Client: My target is a DUF397 domain-containing protein from Nocardia: MATTAGARSGDTGWFTSSRSNNGNQCVEVRFDGEAVLIRDSKYRRDPAADPAAEPVITVPAALWSDFLGALRAGRPHPGLGTEPTADGGMLLRHGTITLRYTAAEWQAFLAGVHDREFDRALAAPGR

The starting minibinder, 86 residues long, is: ESLREIYERYLAEFERLAAEGKREEIAKLLEKTLEEFIKDLSPEQQERVRRFFKLFDEQFKKQKDEAAAGDNFLESLLYYVELLRQ

A model of the two together, with the target as the first chain:
């Protein structure tokens, strides 16, 4: 379990693609009932960074499921914007929050998306 | 008045309050916005959106940037309610 459905980041409920290198440079995702939270592991590598200022995208679980489908189809999604960067990375946007990912981070995330590693957002108890 | 028109009006008011640093008034506005957007949904659908709002409120309390947090909420709320109404 711990290494096959995406790597978990300690006991916080955050996890990343199994294709990511060991959690230091990765897209991190947390499922929390009706919400999915997304953050950038790089933020917490700066010891001067204020935890209260950490950018975290929070979206409805249904939005996340649609977004994953759009990613697999190679289509944009209106609720979670993607914009390639010149160096091959990706900006992920929701509202005014922007997360910046390197090419390697985004490629590992996409591999996890295609491997269905992030498809747990709609599994509510007693469905 | 359409949900998009309501969204735009509340967004403008939210941005004004955020510029003035009025966190308590912002939280009250977000709750008011939630109630207006969900009033025509079924009770089960309203509960689902309310659970989302509670999780979002926890993130809002952690964030110093009220404008960014509120914009994220309002965009998600509009999307979620439109999805549920389909």

What does the site look like?

Consultant: The binder's third helix lies against the target's Ala35, Leu37 and Thr58 to Pro60, beside the acidic Asp32 and Glu34. Its fourth helix covers target Pro60, Ala62 and His94 to Ile97, and the connecting loop reaches target Asp50 and Ala52. All structures and outcomes here are computed, not measured.

Client: What does serine in place of Gln59 do?

Consultant: It ranks lower than the start, which remains our baseline. Gln59, on the third helix, rests against target Leu37. Serine may be too short to reach, though the mutant cannot be placed reliably.

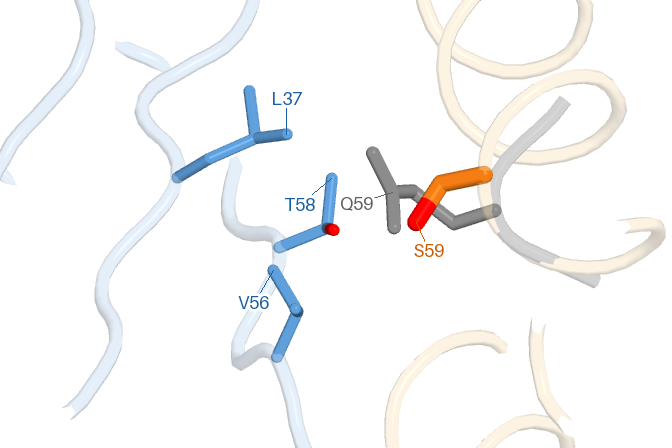
Serine in place of Gln59 near target Leu37, Val56 and Thr58, with the old side chain gray, the new one orange and target residues blue. In every panel, a dashed line is a polar contact in that particular model; the discussion ignores those that don't recur across predictions.

Client: And phenylalanine in place of Lys62?

Consultant: Computed binding goes down. This third-helix lysine only grazes target Ala52, and the mutant's binding geometry is uncertain, so the contacts offer no explanation.

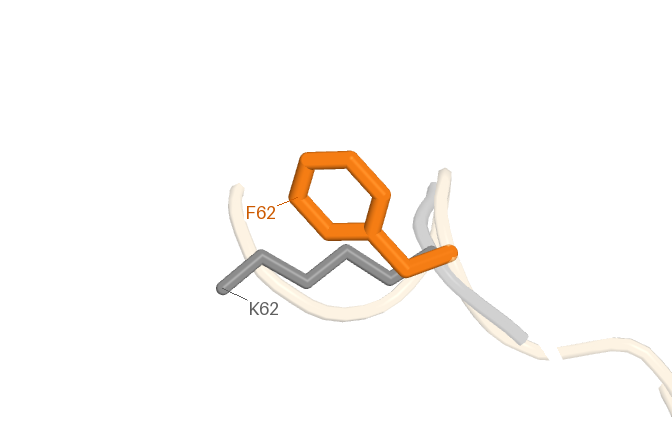
Phenylalanine in place of Lys62, laid onto the earlier design's pose.

Client: What about leucine in place of Glu75?

Consultant: That comes out ahead and becomes the baseline. On the fourth helix, leucine still lies against target His94 but gives up glutamate's hydrogen bond to the Gly95 backbone. Binder Tyr80 gains contact with target Ala62, while binder Asn72 rearranges its hydrogen bonds. A nonpolar side chain may be easier to bury here than a charge.

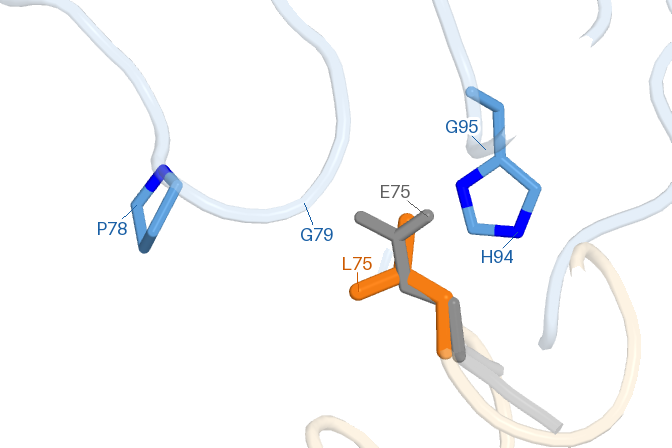
Leucine in place of Glu75, with target Pro78, Gly79, His94 and Gly95.

Client: How does phenylalanine in place of Lys64 fare?

Consultant: It is predicted to destabilize the complex. Both side chains touch target Ala52 from the binder's loop, but only lysine forms a salt bridge with target Asp50. Losing that charge pair is the likely cost.

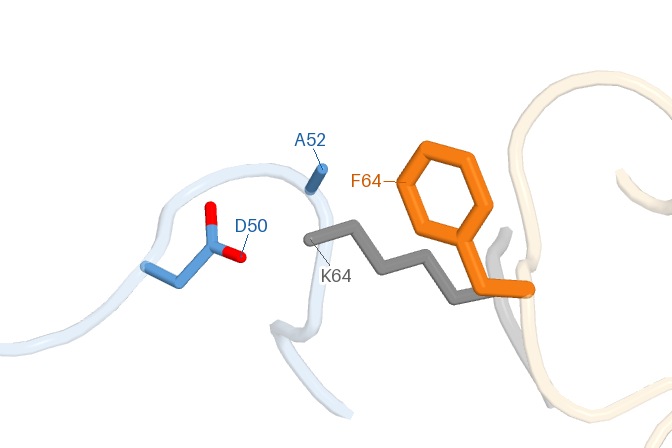
Phenylalanine in place of Lys64, with target Asp50 and Ala52.

Client: Lysine in place of Asn72?

Consultant: The design ranks far lower. Asn72, on the fourth helix, nestles against target His94 and Ile97 and hydrogen-bonds to the Thr96 backbone. Lysine yields no dependable arrangement, perhaps because this spot suits a neutral amide better than a charge.

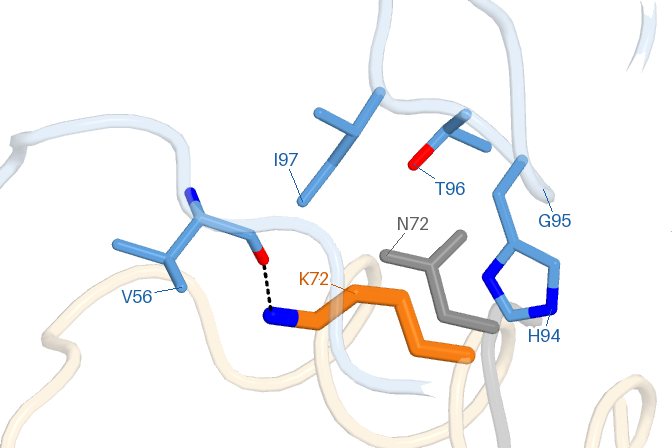
Lysine in place of Asn72, with target Val56 and His94 to Ile97.

Client: And glutamine in place of Asn72?

Consultant: Computed binding goes up, and this is the new baseline. Glutamine keeps the amide and adds a methylene. It trades the bond to target Thr96 for hydrogen bonds to the Val56 and Thr58 backbones, and adds packing against Ile57 and Thr58. The extra reach probably helps. Binder Lys64 also recovers a backbone hydrogen bond to target Ala52, lost when Leu75 came in.

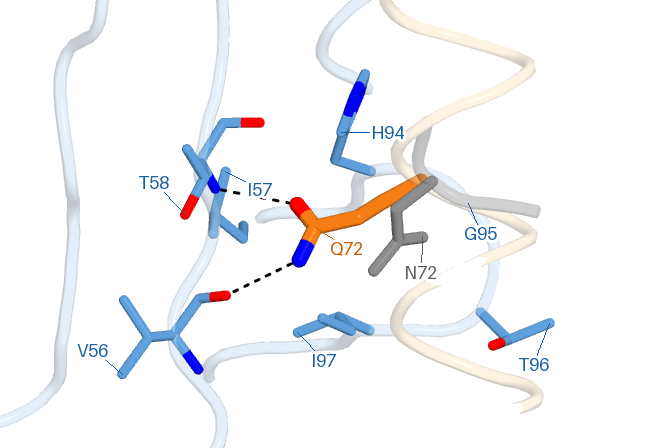
Glutamine in place of Asn72, with target Val56, Ile57, Thr58, His94 and Ile97.

Client: What happens with proline in place of Arg51?

Consultant: It falls far behind in the prediction. Arg51 forms a salt bridge with target Glu34, and the mutant has no trustworthy placement. Proline removes the charge and, lacking a backbone NH, may also distort the third helix.

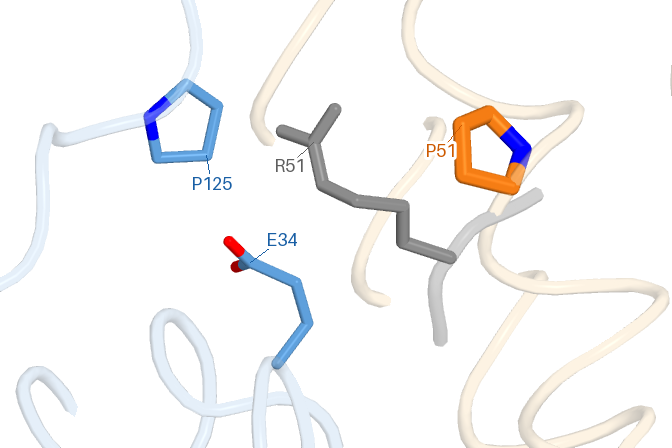
Proline in place of Arg51, with target Glu34 and Pro125.

Client: Leucine in place of Ser76?

Consultant: That is far inferior by the score. Ser76, on the fourth helix, fits against target Pro60 and hydrogen-bonds to His94. Leucine touches that histidine but loses both original interactions, and binder Lys64 lets go of target Ala52. The space seems to need something small and polar.

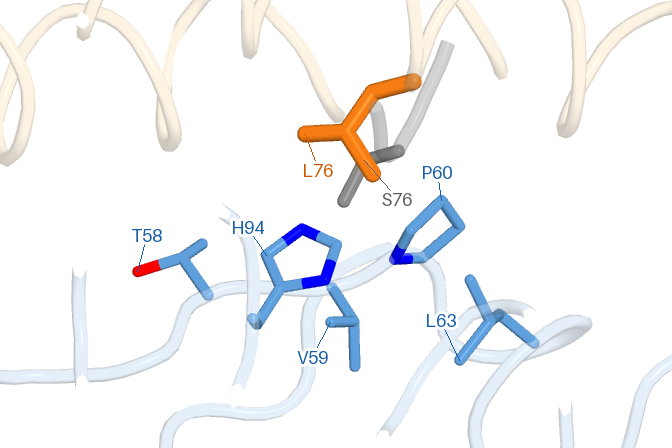
Leucine in place of Ser76, with target Thr58 to Pro60, Leu63 and His94.

Client: How about methionine in place of Phe52?

Consultant: Computed binding drops sharply. From the third helix, Phe52 covers target Glu34, Ala35, Val59 and Pro60. Methionine is also hydrophobic, yet gives no convincing complex, suggesting that the ring's broad, rigid shape matters.

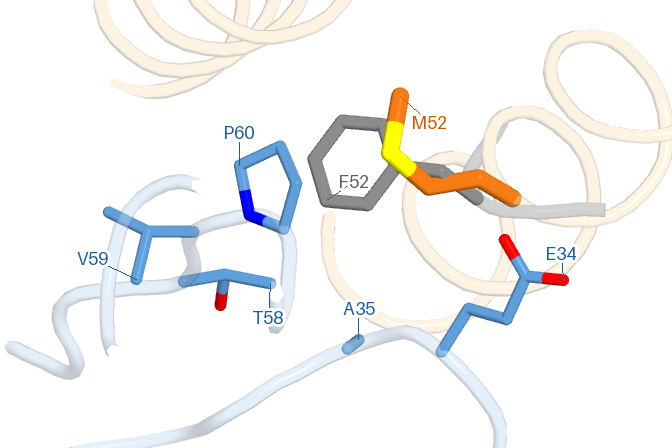
Methionine in place of Phe52, with target Glu34, Ala35 and Thr58 to Pro60.

Client: Tyrosine in place of Lys62?

Consultant: It ranks much lower. Like lysine, tyrosine merely brushes target Ala52. Elsewhere, binder Gln72 loses its backbone hydrogen bond to target His94, and binder Tyr80 leaves target Ala62. Both aromatic replacements do poorly here, for no evident local reason.

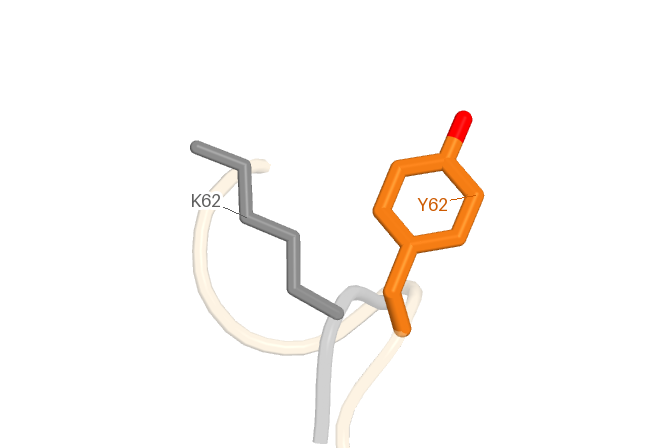
Close-up of tyrosine in place of Lys62.

Client: What does serine in place of Tyr80 give?

Consultant: It is predicted to destabilize the complex greatly. Tyr80, on the fourth helix, hydrogen-bonds to target Glu34 while lying over Pro60 and Ala62. Serine retains only a faint touch on that proline, so its hydroxyl appears to be no substitute without the ring's reach and surface.

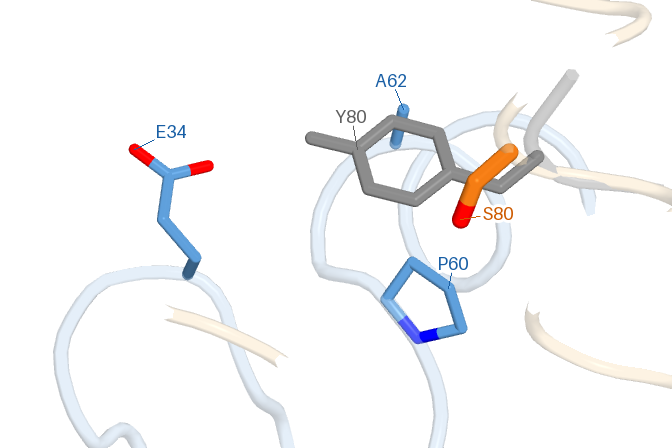
Serine in place of Tyr80, with target Glu34, Pro60 and Ala62.

Client: Isoleucine in place of Leu55?

Consultant: This design is superior by the score, so Ile55 joins Leu75 and Gln72 in the baseline. Either isomer meets target Asp32 and Ala35 from the third helix. Farther off, binder Asp71 gains contact with target Gly95 and a hydrogen bond to the Thr96 backbone. The different branching may adjust how the binder sits, but the local contacts don't explain the gain.

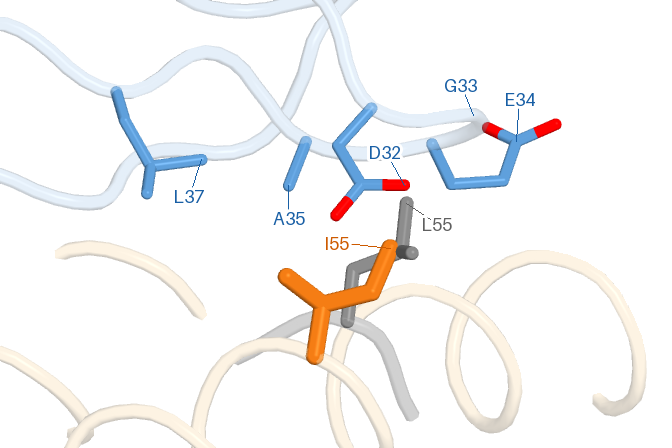
Isoleucine in place of Leu55, with target Asp32 to Ala35 and Leu37.

Client: And asparagine in place of Gln63?

Consultant: The ranking hardly moves, and Gln63 stays. Both amides hydrogen-bond from the loop to the backbone of target Glu54, so either length seems adequate.

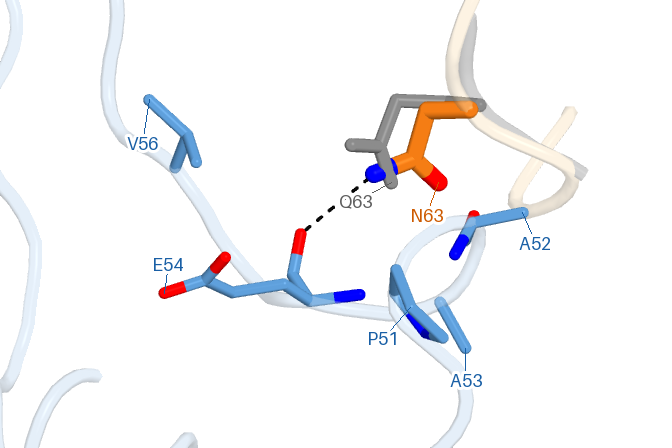
Asparagine in place of Gln63, with target Pro51 to Glu54 and Val56.

Client: What about arginine in place of Glu58?

Consultant: It comes out about level, leaving the baseline unchanged. Glu58, on the third helix, has no consistent partner, whereas arginine forms a salt bridge with target Asp32. Such pairs can earn little when water competes for both charges, which may apply here.

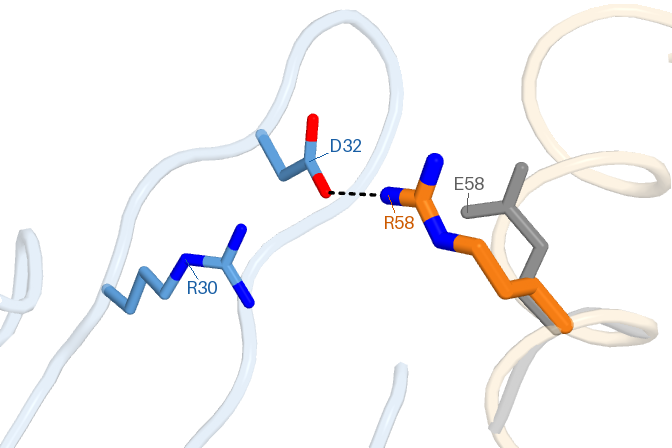
Arginine in place of Glu58, with target Arg30 and Asp32.

Client: How does leucine in place of Ser76 do with Ile55 present?

Consultant: It again ranks far lower. The hydrogen bond to target His94 and the contact with Pro60 disappear, and binder Ala68 and Asp71 lose contacts with target Ile97 and Gly95, respectively. Leucine's bulk may wedge the fourth helix away.

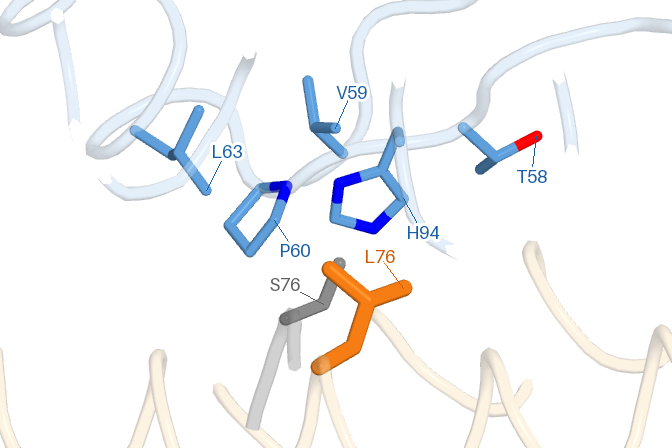
Leucine in place of Ser76, beside target Thr58 to Pro60, Leu63 and His94.

Client: Phenylalanine in place of Tyr79?

Consultant: Computed binding is essentially unchanged, so Tyr79 remains. This fourth-helix ring touches target Pro78 and Gly79 as tyrosine, and target Leu63 and Pro78 as phenylalanine. The hydroxyl looks dispensable in this baseline.

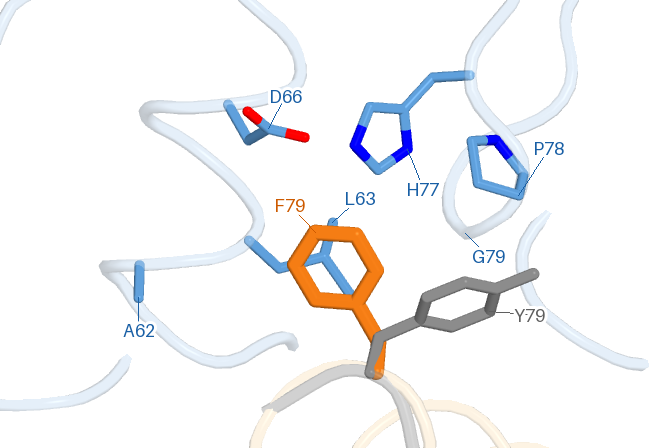
Phenylalanine in place of Tyr79, with target Leu63, Asp66 and His77 to Gly79.

Client: Glutamate in place of Phe52?

Consultant: That comes out far behind. The ring spans target Glu34, Ala35 and Thr58 to Pro60, and without it the binder's position is unresolved. As with methionine, losing the ring is the probable cause, and a negative charge near target Glu34 may add to the cost.

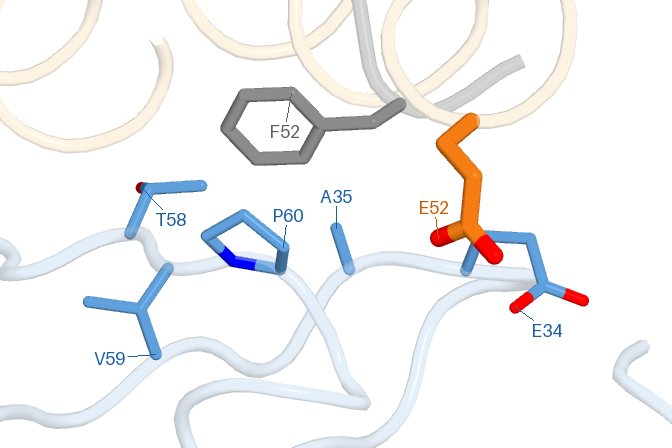
Glutamate in place of Phe52, with target Glu34, Ala35 and Thr58 to Pro60.

Client: And lysine in place of Arg48?

Consultant: It roughly ties with the baseline, which keeps Arg48. This third-helix arginine forms a salt bridge with target Glu34, which lysine scarcely reaches. That bridge may matter little because binder Arg51 also pairs with the same glutamate.

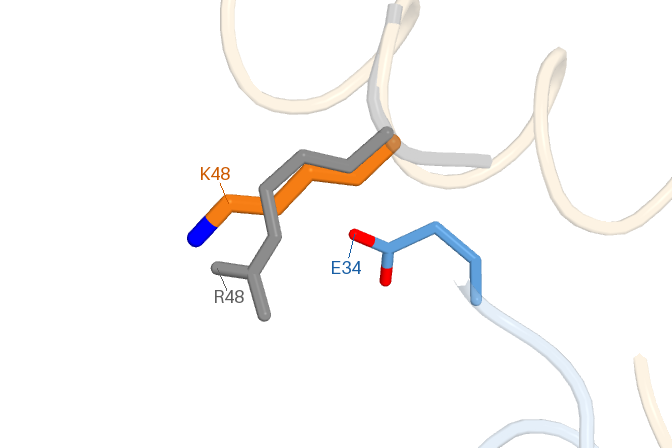
Lysine in place of Arg48, with target Glu34.

Client: Which design is best overall?

Consultant: The one with isoleucine in place of Leu55, glutamine in place of Asn72 and leucine in place of Glu75. It ranks far higher than the start, and its interface is predicted with confidence: ESLREIYERYLAEFERLAAEGKREEIAKLLEKTLEEFIKDLSPEQQERVRRFFKIFDEQFKKQKDEAAAGDQFLLSLLYYVELLRQ

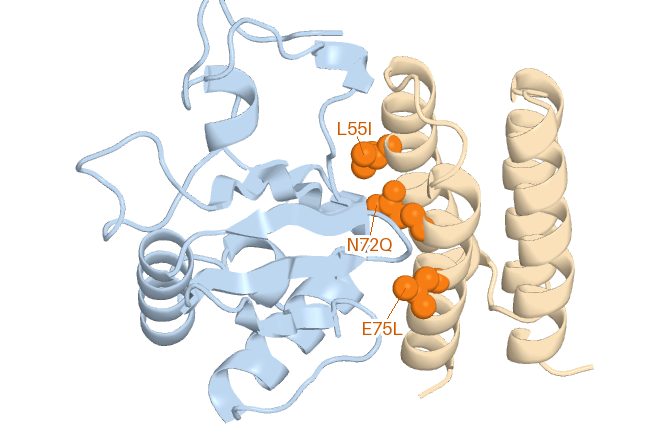
The whole final complex, with the target pale blue, the binder pale orange and side chains that differ from the start as orange spheres.

Client: So what does this target want from a binder?

Consultant: The predictions favor aromatic rings at binder positions 52 and 80, around target Pro60, with a small, polar serine at 76 bonding to target His94. They prefer glutamine at 72, whose neutral amide reaches the target's backbone at Thr58, along with nonpolar leucine at 75 and isoleucine at 55. They also favor keeping binder Gln59 against target Leu37, and the positive Lys64 and Arg51 opposite target Asp50 and Glu34, although proline alone cannot separate Arg51's charge from its helical role.

Binder positions 48, 63 and 79 tolerate conservative mutations, and an extra salt bridge from 58 brings no clear predicted gain. The changes to avoid are bulk at 76, lysine at 72, aromatics at 62 or 64, proline at 51, serine at 59, and loss of the ring at 52 or 80.